Side-chain recognition at a helical surface of a zincin-like protein

The binder covers a largely helical surface of a zincin-like metallopeptidase domain-containing protein from Paenibacillus. Leucine, isoleucine, methionine and alanine make much of this surface nonpolar, with tyrosines, threonines and charged side chains around them. The binder is an 80-residue miniprotein that meets it with three helices and adjoining loops. All complexes described here are models, and every binding outcome is a prediction drawn from them, not a measurement.

Target sequence: MQSKRQELTFHHDPIAAAEAIINGYVGGPPTSFASGRAFYRPSTDSISVPPLQDYPKAEDYYNVRFHEMTHSTGHCKRLNRPGIEQFGEFGDYNYTKEELIAEMGAAMLCALSHFLLRKSRLFYFMG

Starting binder sequence: MAKLSKKDFKEVKEENKKVMELILKKLLKSLDGDDFDVGDLLEYPEGWSDDFIDKLLKKFYKKLVKKKKKKKKKKKKKKK

Co-folded model of the target and the binder:
Amino acid sequence: MQSKRQELTFHHDPIAAAEAIINGYVGGPPTSFASGRAFYRPSTDSISVPPLQDYPKAEDYYNVRFHEMTHSTGHCKRLNRPGIEQFGEFGDYNYTKEELIAEMGAAMLCALSHFLLRKSRLFYFMG
Amino acid sequence: MAKLSKKDFKEVKEENKKVMELILKKLLKSLDGDDFDVGDLLEYPEGWSDDFIDKLLKKFYKKLVKKKKKKKKKKKKKKK
Repeated sequence: MQSKRQELTFHHDPIAAAEAIINGYVGGPPTSFASGRAFYRPSTDSISVPPLQDYPKAEDYYNVRFHEMTHSTGHCKRLNRPGIEQFGEFGDYNYTKEELIAEMGAAMLCALSHFLLRKSRLFYFMG
Repeated sequence: MAKLSKKDFKEVKEENKKVMELILKKLLKSLDGDDFDVGDLLEYPEGWSDDFIDKLLKKFYKKLVKKKKKKKKKKKKKKK
């Protein structure tokens, strides 16, 4: 028997409204799930985030998902924002703007998720 | 940390509007009227007043500046 460390995990049912927003983002980057740091990688147009069960609060998982999803909208095939890649002394300026966009986007998408949960309660067809 | 002007904050707000328009358009198409009333989704952006957005952006900016200061100090302590 090897001494294997068990990572602390938490059980959460997926939030249907948040999952709808994520799945509705057709043409967005593929997402892989790995513990550790969450990120959007512009060069490969891909997202990595810790899986839902890594988060003590499900809301934090979706906030992270939406933060990285917002970054991905800046890819050159989408909205083509300059802050997606950081270069030289202007890189710090563009990075600051890009992170504000991502923070605000995450907040707006979380609020949209809550708004949809209110509305979807009246028309539950799937769990 | 780069300092952002009033114009920069306005540009961030406009960009977030584009982000939400992109994602809402895709969401509306994916739902195709099955789970949600399209009219209700059109009401969602109206719940975000300019004043509320401005206050929230300033809050996020303060957090970002504080985080960078902390990271910079940590990097200095690691160097000889």

Mutations always refer to the binder. Each variant is made from, and compared with, the current lead, which at first is the starting design.

1. E11F leaves the score essentially unchanged. In the binder's first helix, E11 forms a salt bridge with target K97, whereas phenylalanine rests against target P82. The new nonpolar contact may offset the lost charge pair, or neither may contribute much. The starting design remains the lead.

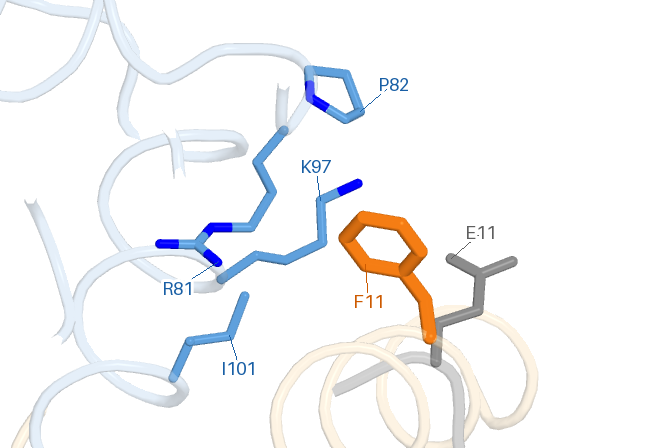
E11F near target R81, P82, K97 and I101, with the old side chain in gray, the new one in orange and target residues in blue. Here and below, any dashes link polar atoms that lie close in one sampled model; the description keeps to bonds found in a majority of the models.

2. K68H is computed to be neutral and is not retained. The lysine, in the third helix, pairs with target D92 and lies against target Y95. Histidine, shorter and mostly uncharged, gives up both and meets target F90 instead, which suggests that this salt bridge is dispensable.

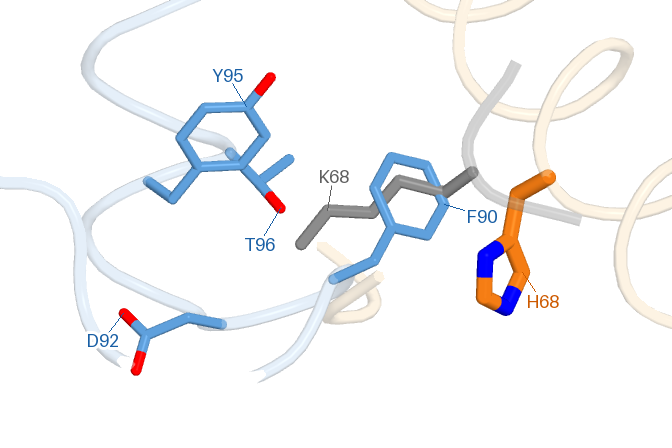
K68H with target F90, D92, Y95 and T96.

3. L22F with L56K scores about level with the lead, which stays in place. In the first helix, position 22 exchanges contact with target T73 for target Y25, R78 and L79. In the third, lysine touches target M104 just as leucine does, presumably through the hydrocarbon part of its chain. Opposing effects of the two mutations cannot be excluded.

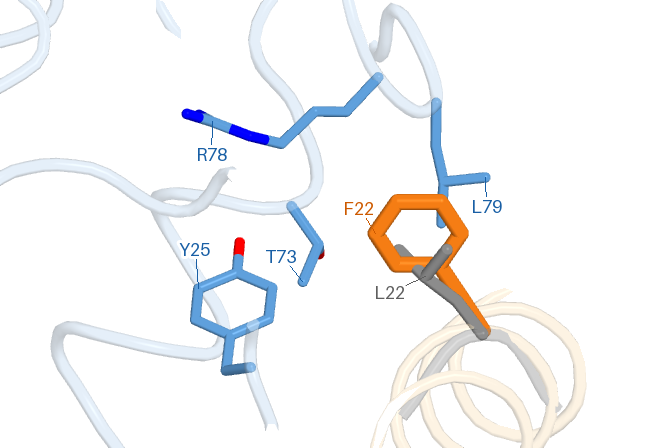
L22F with target Y25, T73, R78 and L79.

4. F36I makes no appreciable difference to predicted stability. The phenylalanine, in a binder loop, contacts target L116 and S120, while isoleucine contacts target F123. Either hydrophobic side chain apparently finds a partner here, and the lead keeps F36.

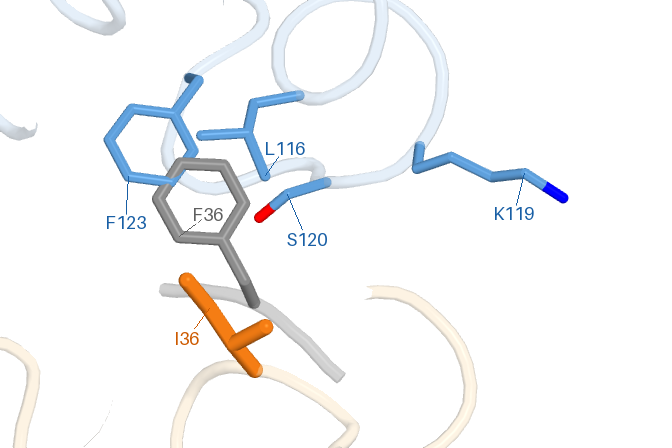
F36I with target L116, K119, S120 and F123.

5. L56M is predicted to stabilize the complex. Both side chains lie against target M104, but with methionine present, binder W48 and I53 also reach that residue. An unbranched, flexible, nonpolar chain may let its neighbors settle more closely. This is at best a partial explanation, since the W48 contact also appears in variant 3 without benefit. The L56M variant becomes the current lead.

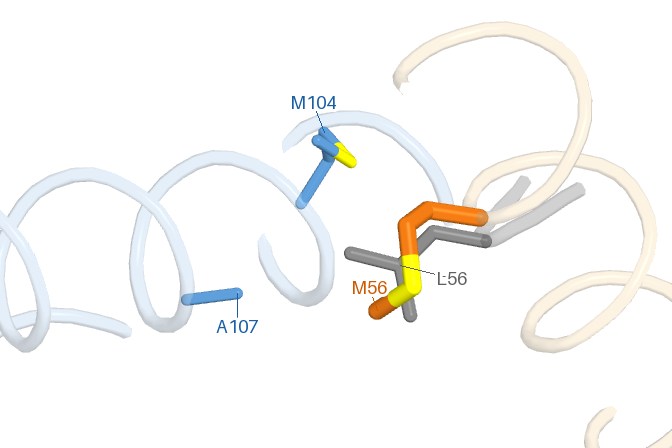
L56M with target M104 and A107.

6. W48Y is inferior by the score. In this lead, the loop tryptophan spreads over target M104, A107, M108 and A111. Tyrosine keeps most of these partners and hydrogen-bonds to the backbone of target A107. Where position 48 lies so fully against a nonpolar patch, the broad indole probably offers more than a smaller ring with an added hydrogen bond. W48 is kept.

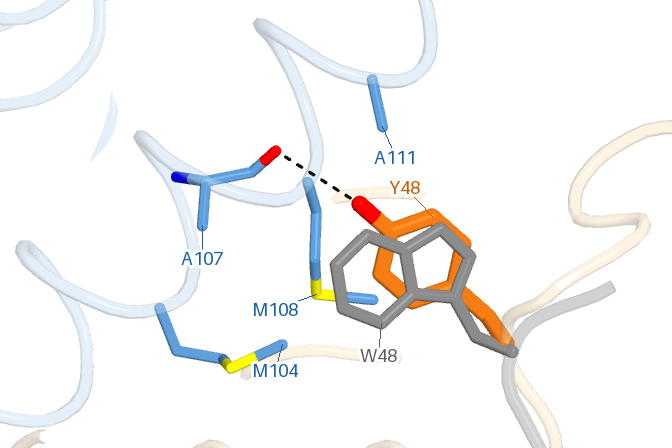
W48Y with target M104, A107, M108 and A111.

7. V12I together with V19S is computed to be unfavorable and is set aside. Both sites are in the first helix. Isoleucine preserves the contacts of V12 with target K97, L100 and I101. Valine 19 sits against target T70 and T73, whereas serine leaves T70 and hydrogen-bonds to target T73 and R81. Binder E15 also loses its salt bridge with R81. The serine is the likelier cause, since its hydrogen bonds come at the expense of existing interactions, but the pair does not isolate it.

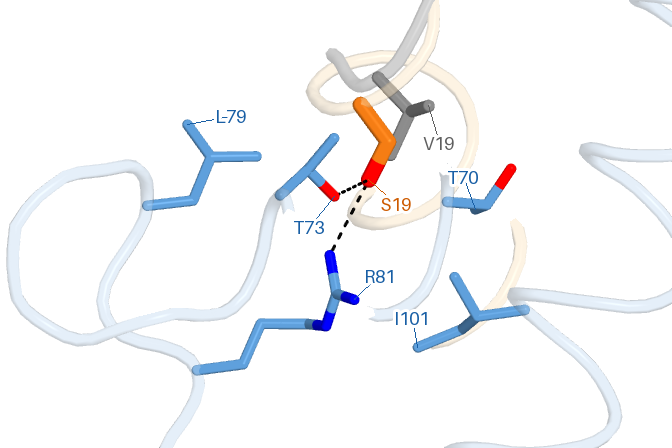
V19S with target T70, T73, L79, R81 and I101.

8. F60A combined with K68Y is superior by the score. Alanine 60, in the third helix, still touches target E103 and M104 but no longer reaches target A107. Tyrosine 68 gives up the salt bridge with target D92 and finds no lasting partner. Elsewhere, binder M56 gains target A107, binder F52 gains target A111, and the backbone of binder A2 hydrogen-bonds to target T96, while binder Y44 and W48 lose some contacts. Removing a bulky ring may let the helix seat differently, although neither mutation can be credited alone. Both are carried into the new lead.

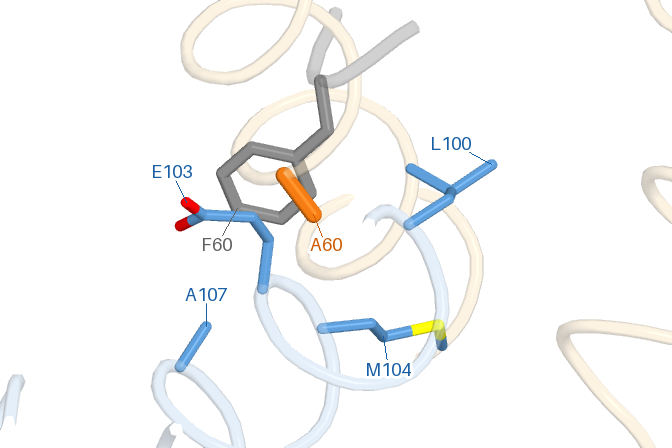
F60A with target L100, E103, M104 and A107.

9. L22S with L64F is predicted to destabilize the complex. In the current lead, binder L22 touches target Y25 and L79, and binder L64, in the third helix, touches target L100. Serine makes no persistent contact, and phenylalanine shifts toward the more polar T96 and E99 of the target. Either loss of nonpolar packing could be responsible, and a new salt bridge between binder D40 and target K119 does not make up for it. Both leucines stay.

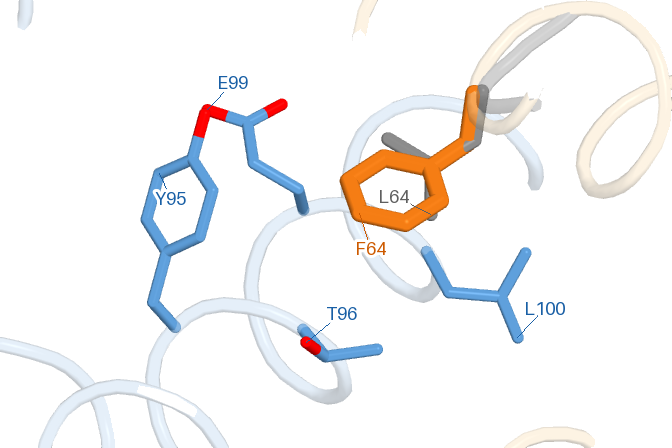
L64F with target Y95, T96, E99 and L100.

10. For M56A, the computed effect is negligible. Methionine now spans target M104, A107 and M108, while alanine reaches only M104, and binder N16 picks up M108. The contacts do not readily explain this tolerance; the earlier advantage of methionine may reflect relief from leucine's shape, or may depend on F60. The lead retains M56.

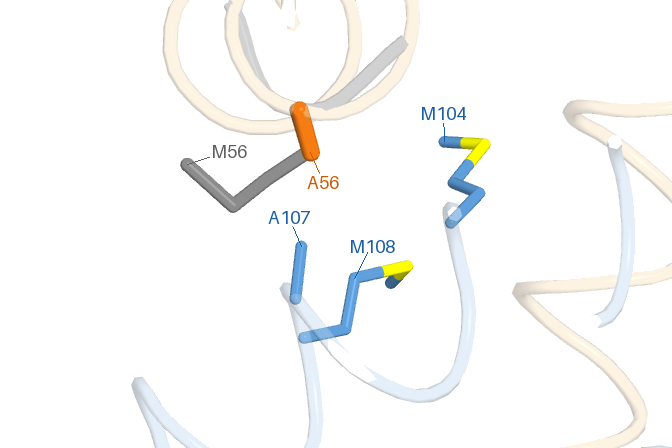
M56A with target M104, A107 and M108.

11. K26E with D34Y is neither superior nor inferior by the score, and is not adopted. Binder K26, late in the first helix, lies against target Y25 and V26 and hydrogen-bonds to the latter's backbone. Glutamate keeps only the side-by-side contact with V26, so the hydrogen bond seems to matter little. Loop position 34 has no regular target partner with either side chain.

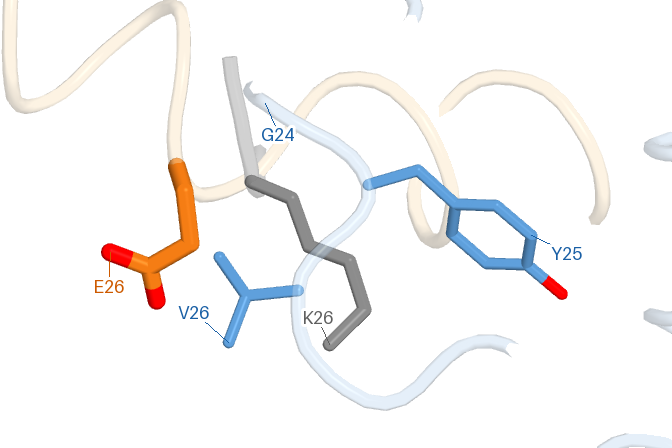
K26E with target G24, Y25 and V26.

12. V12I with E15D leaves predicted stability about where it is. Isoleucine adds target K97 to the valine's contacts with target L100 and I101. The shorter aspartate remains beside target R81 and I101 but forms no salt bridge. Tolerance of both changes points further toward V19S as the liability in variant 7, although the lead has changed since then. Neither mutation is retained.

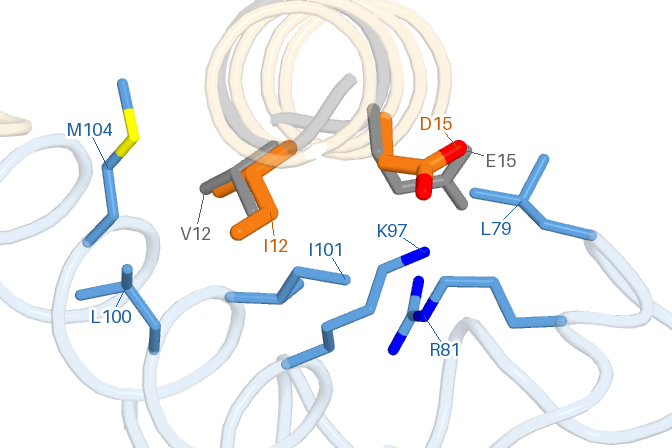
V12I and E15D with target L79, R81, K97, L100, I101 and M104.

13. A2V with W48Y is computed to be neutral, so the lead stands. Near the binder's N terminus, valine stays against target D92 and Y93 but lacks the backbone hydrogen bonds that A2 makes to target D92 and T96. Tyrosine 48 makes no sustained contact. The contrast with variant 6 plausibly arises because W48 now touches only target M108 and has less to lose.

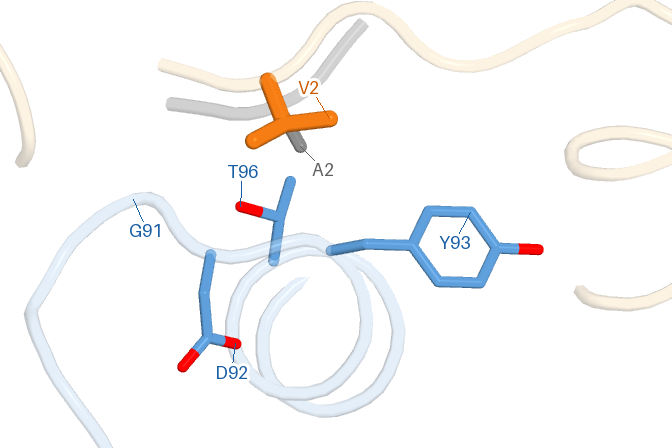
A2V with target G91, D92, Y93 and T96.

14. K18A scores much like the lead. The lysine, in the first helix, leans on target L79, which alanine only grazes. That contact appears to be of little value, and the mutation is not carried forward.

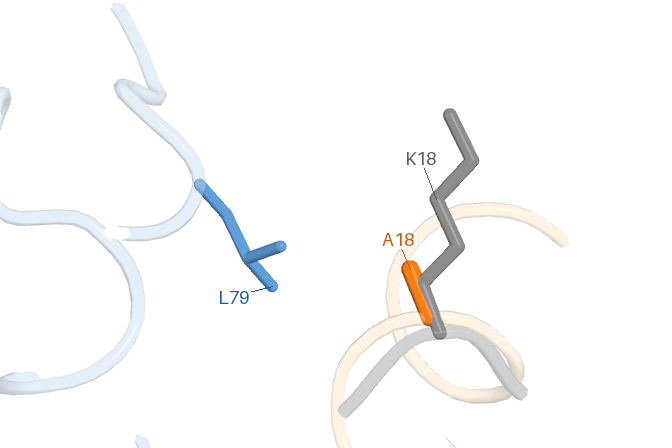
K18A with target L79.

15. N16H together with V19S is computed to be unfavorable. Binder N16 hydrogen-bonds to the backbone of target I101 and touches I101 and M104; histidine loses that bond and lies against target M104 and M108. Serine 19 again leaves target T70, this time without forming hydrogen bonds. Binder V12 also loses target I101, and binder A2 loses its backbone hydrogen bonds. The recurrence of V19S in inferior variants is suggestive, but histidine may contribute too. The lead is unchanged.

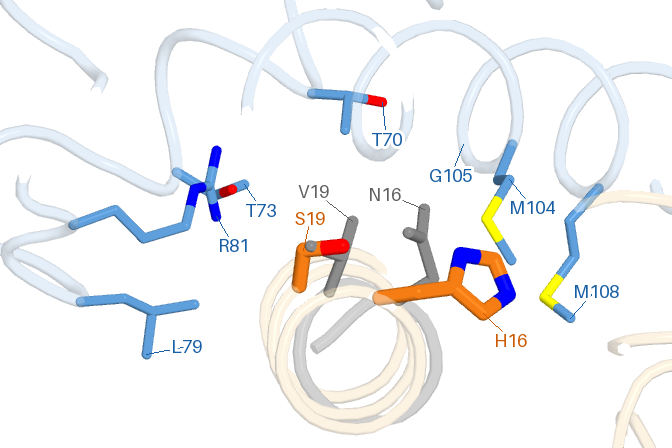
N16H and V19S with target T70, T73, L79, R81, M104, G105 and M108.

16. L64N is predicted to destabilize the complex severely. Leucine rests against target L100, whereas asparagine only brushes target T96, E99, L100 and E103. The backbone hydrogen bonds of binder A2 also disappear. A polar amide probably pays for partial burial without replacing the leucine-to-leucine fit. Together with variant 9, this suggests a need for aliphatic shape at position 64, and L64 is kept.

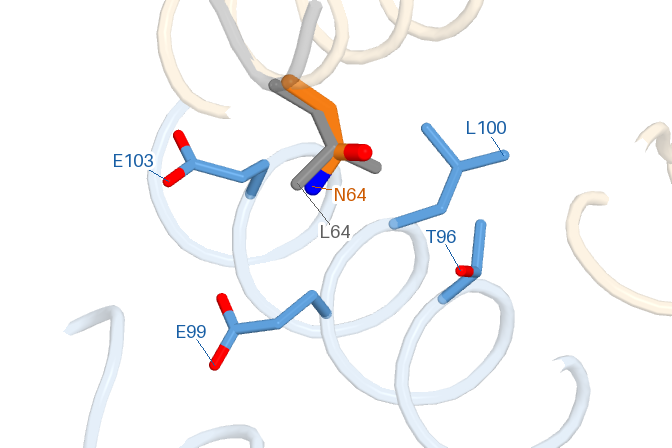
L64N with target T96, E99, L100 and E103.

17. L27S with L41N produces no clear change in the score. Binder L27, in the first helix, contacts target A20 and I21, while serine only skims target A20 and G24. In the second helix, L41 lightly touches target F115 and L116, and asparagine loses even that. New contacts from binder M20, L22 and I23 may compensate, or these leucines may simply be peripheral. The lead keeps both.

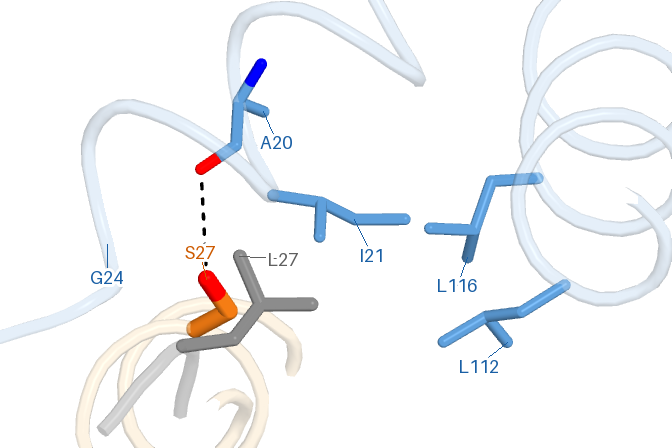
L27S with target A20, I21, G24, L112 and L116.

18. D34Y alone is computed to be neutral and is not retained. Neither aspartate nor tyrosine engages the target consistently from this loop, in agreement with variant 11. An aromatic ring presumably adds little without a surface to cover.

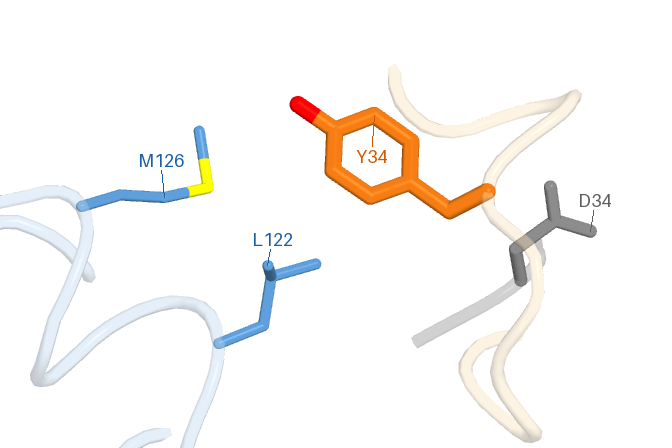
D34Y with target L122 and M126.

19. D8H leaves predicted stability largely unaffected. Binder D8, early in the first helix, hydrogen-bonds to target Y93 and forms a salt bridge with target K97. Histidine touches both residues but makes neither polar interaction, so simple contact may suffice here. The lead retains D8.

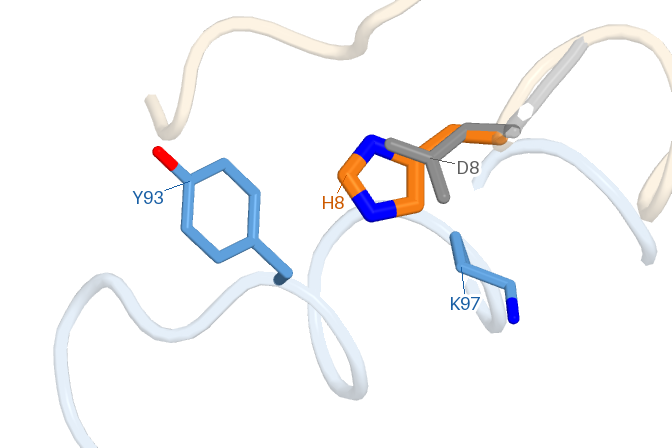
D8H with target Y93 and K97.

The best design overall is variant 8, which carries L56M, F60A and K68Y. It is far superior to the starting design by the score, and its interface is predicted with confidence.

Final binder sequence: MAKLSKKDFKEVKEENKKVMELILKKLLKSLDGDDFDVGDLLEYPEGWSDDFIDKMLKKAYKKLVKKYKKKKKKKKKKKK

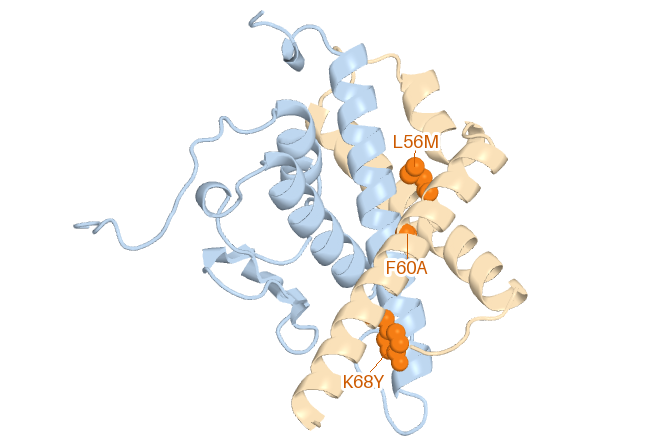
The final complex, with the target in pale blue, the binder in pale orange and side chains that differ from the start as orange spheres.

The predictions favor a binder that closely covers the target's nonpolar stretch around L100, I101, M104, A107 and M108. The clearest requirement is at binder position 64, where leucine meets target L100. Methionine at 56 and alanine at 60, the latter introduced with Y68, suit the region around target M104, and alanine is also tolerated at 56. Tryptophan is preferred at 48 when it lies fully against the target. In the first helix, the models favor keeping valine at 19 against target T70 and T73, asparagine at 16 for the backbone of target I101, and a hydrophobic residue at 22, though this evidence comes from paired mutations. Binder F9, M20, I23, L57 and Y61 supply further nonpolar contacts, and K63 and K67 pair with target E103, but these positions are untested.

The changes to avoid, according to the predictions, are a polar side chain at 64 above all, and probably serine at 19 or a bulky ring at 64. The salt bridges from binder positions 8, 11, 15 and 68 each appear replaceable, and positions 18, 26, 27, 34, 36 and 41 tolerate the substitutions tried. On this surface, a well-fitted nonpolar center is expected to count for more than added hydrogen bonds or charge pairs at the edge.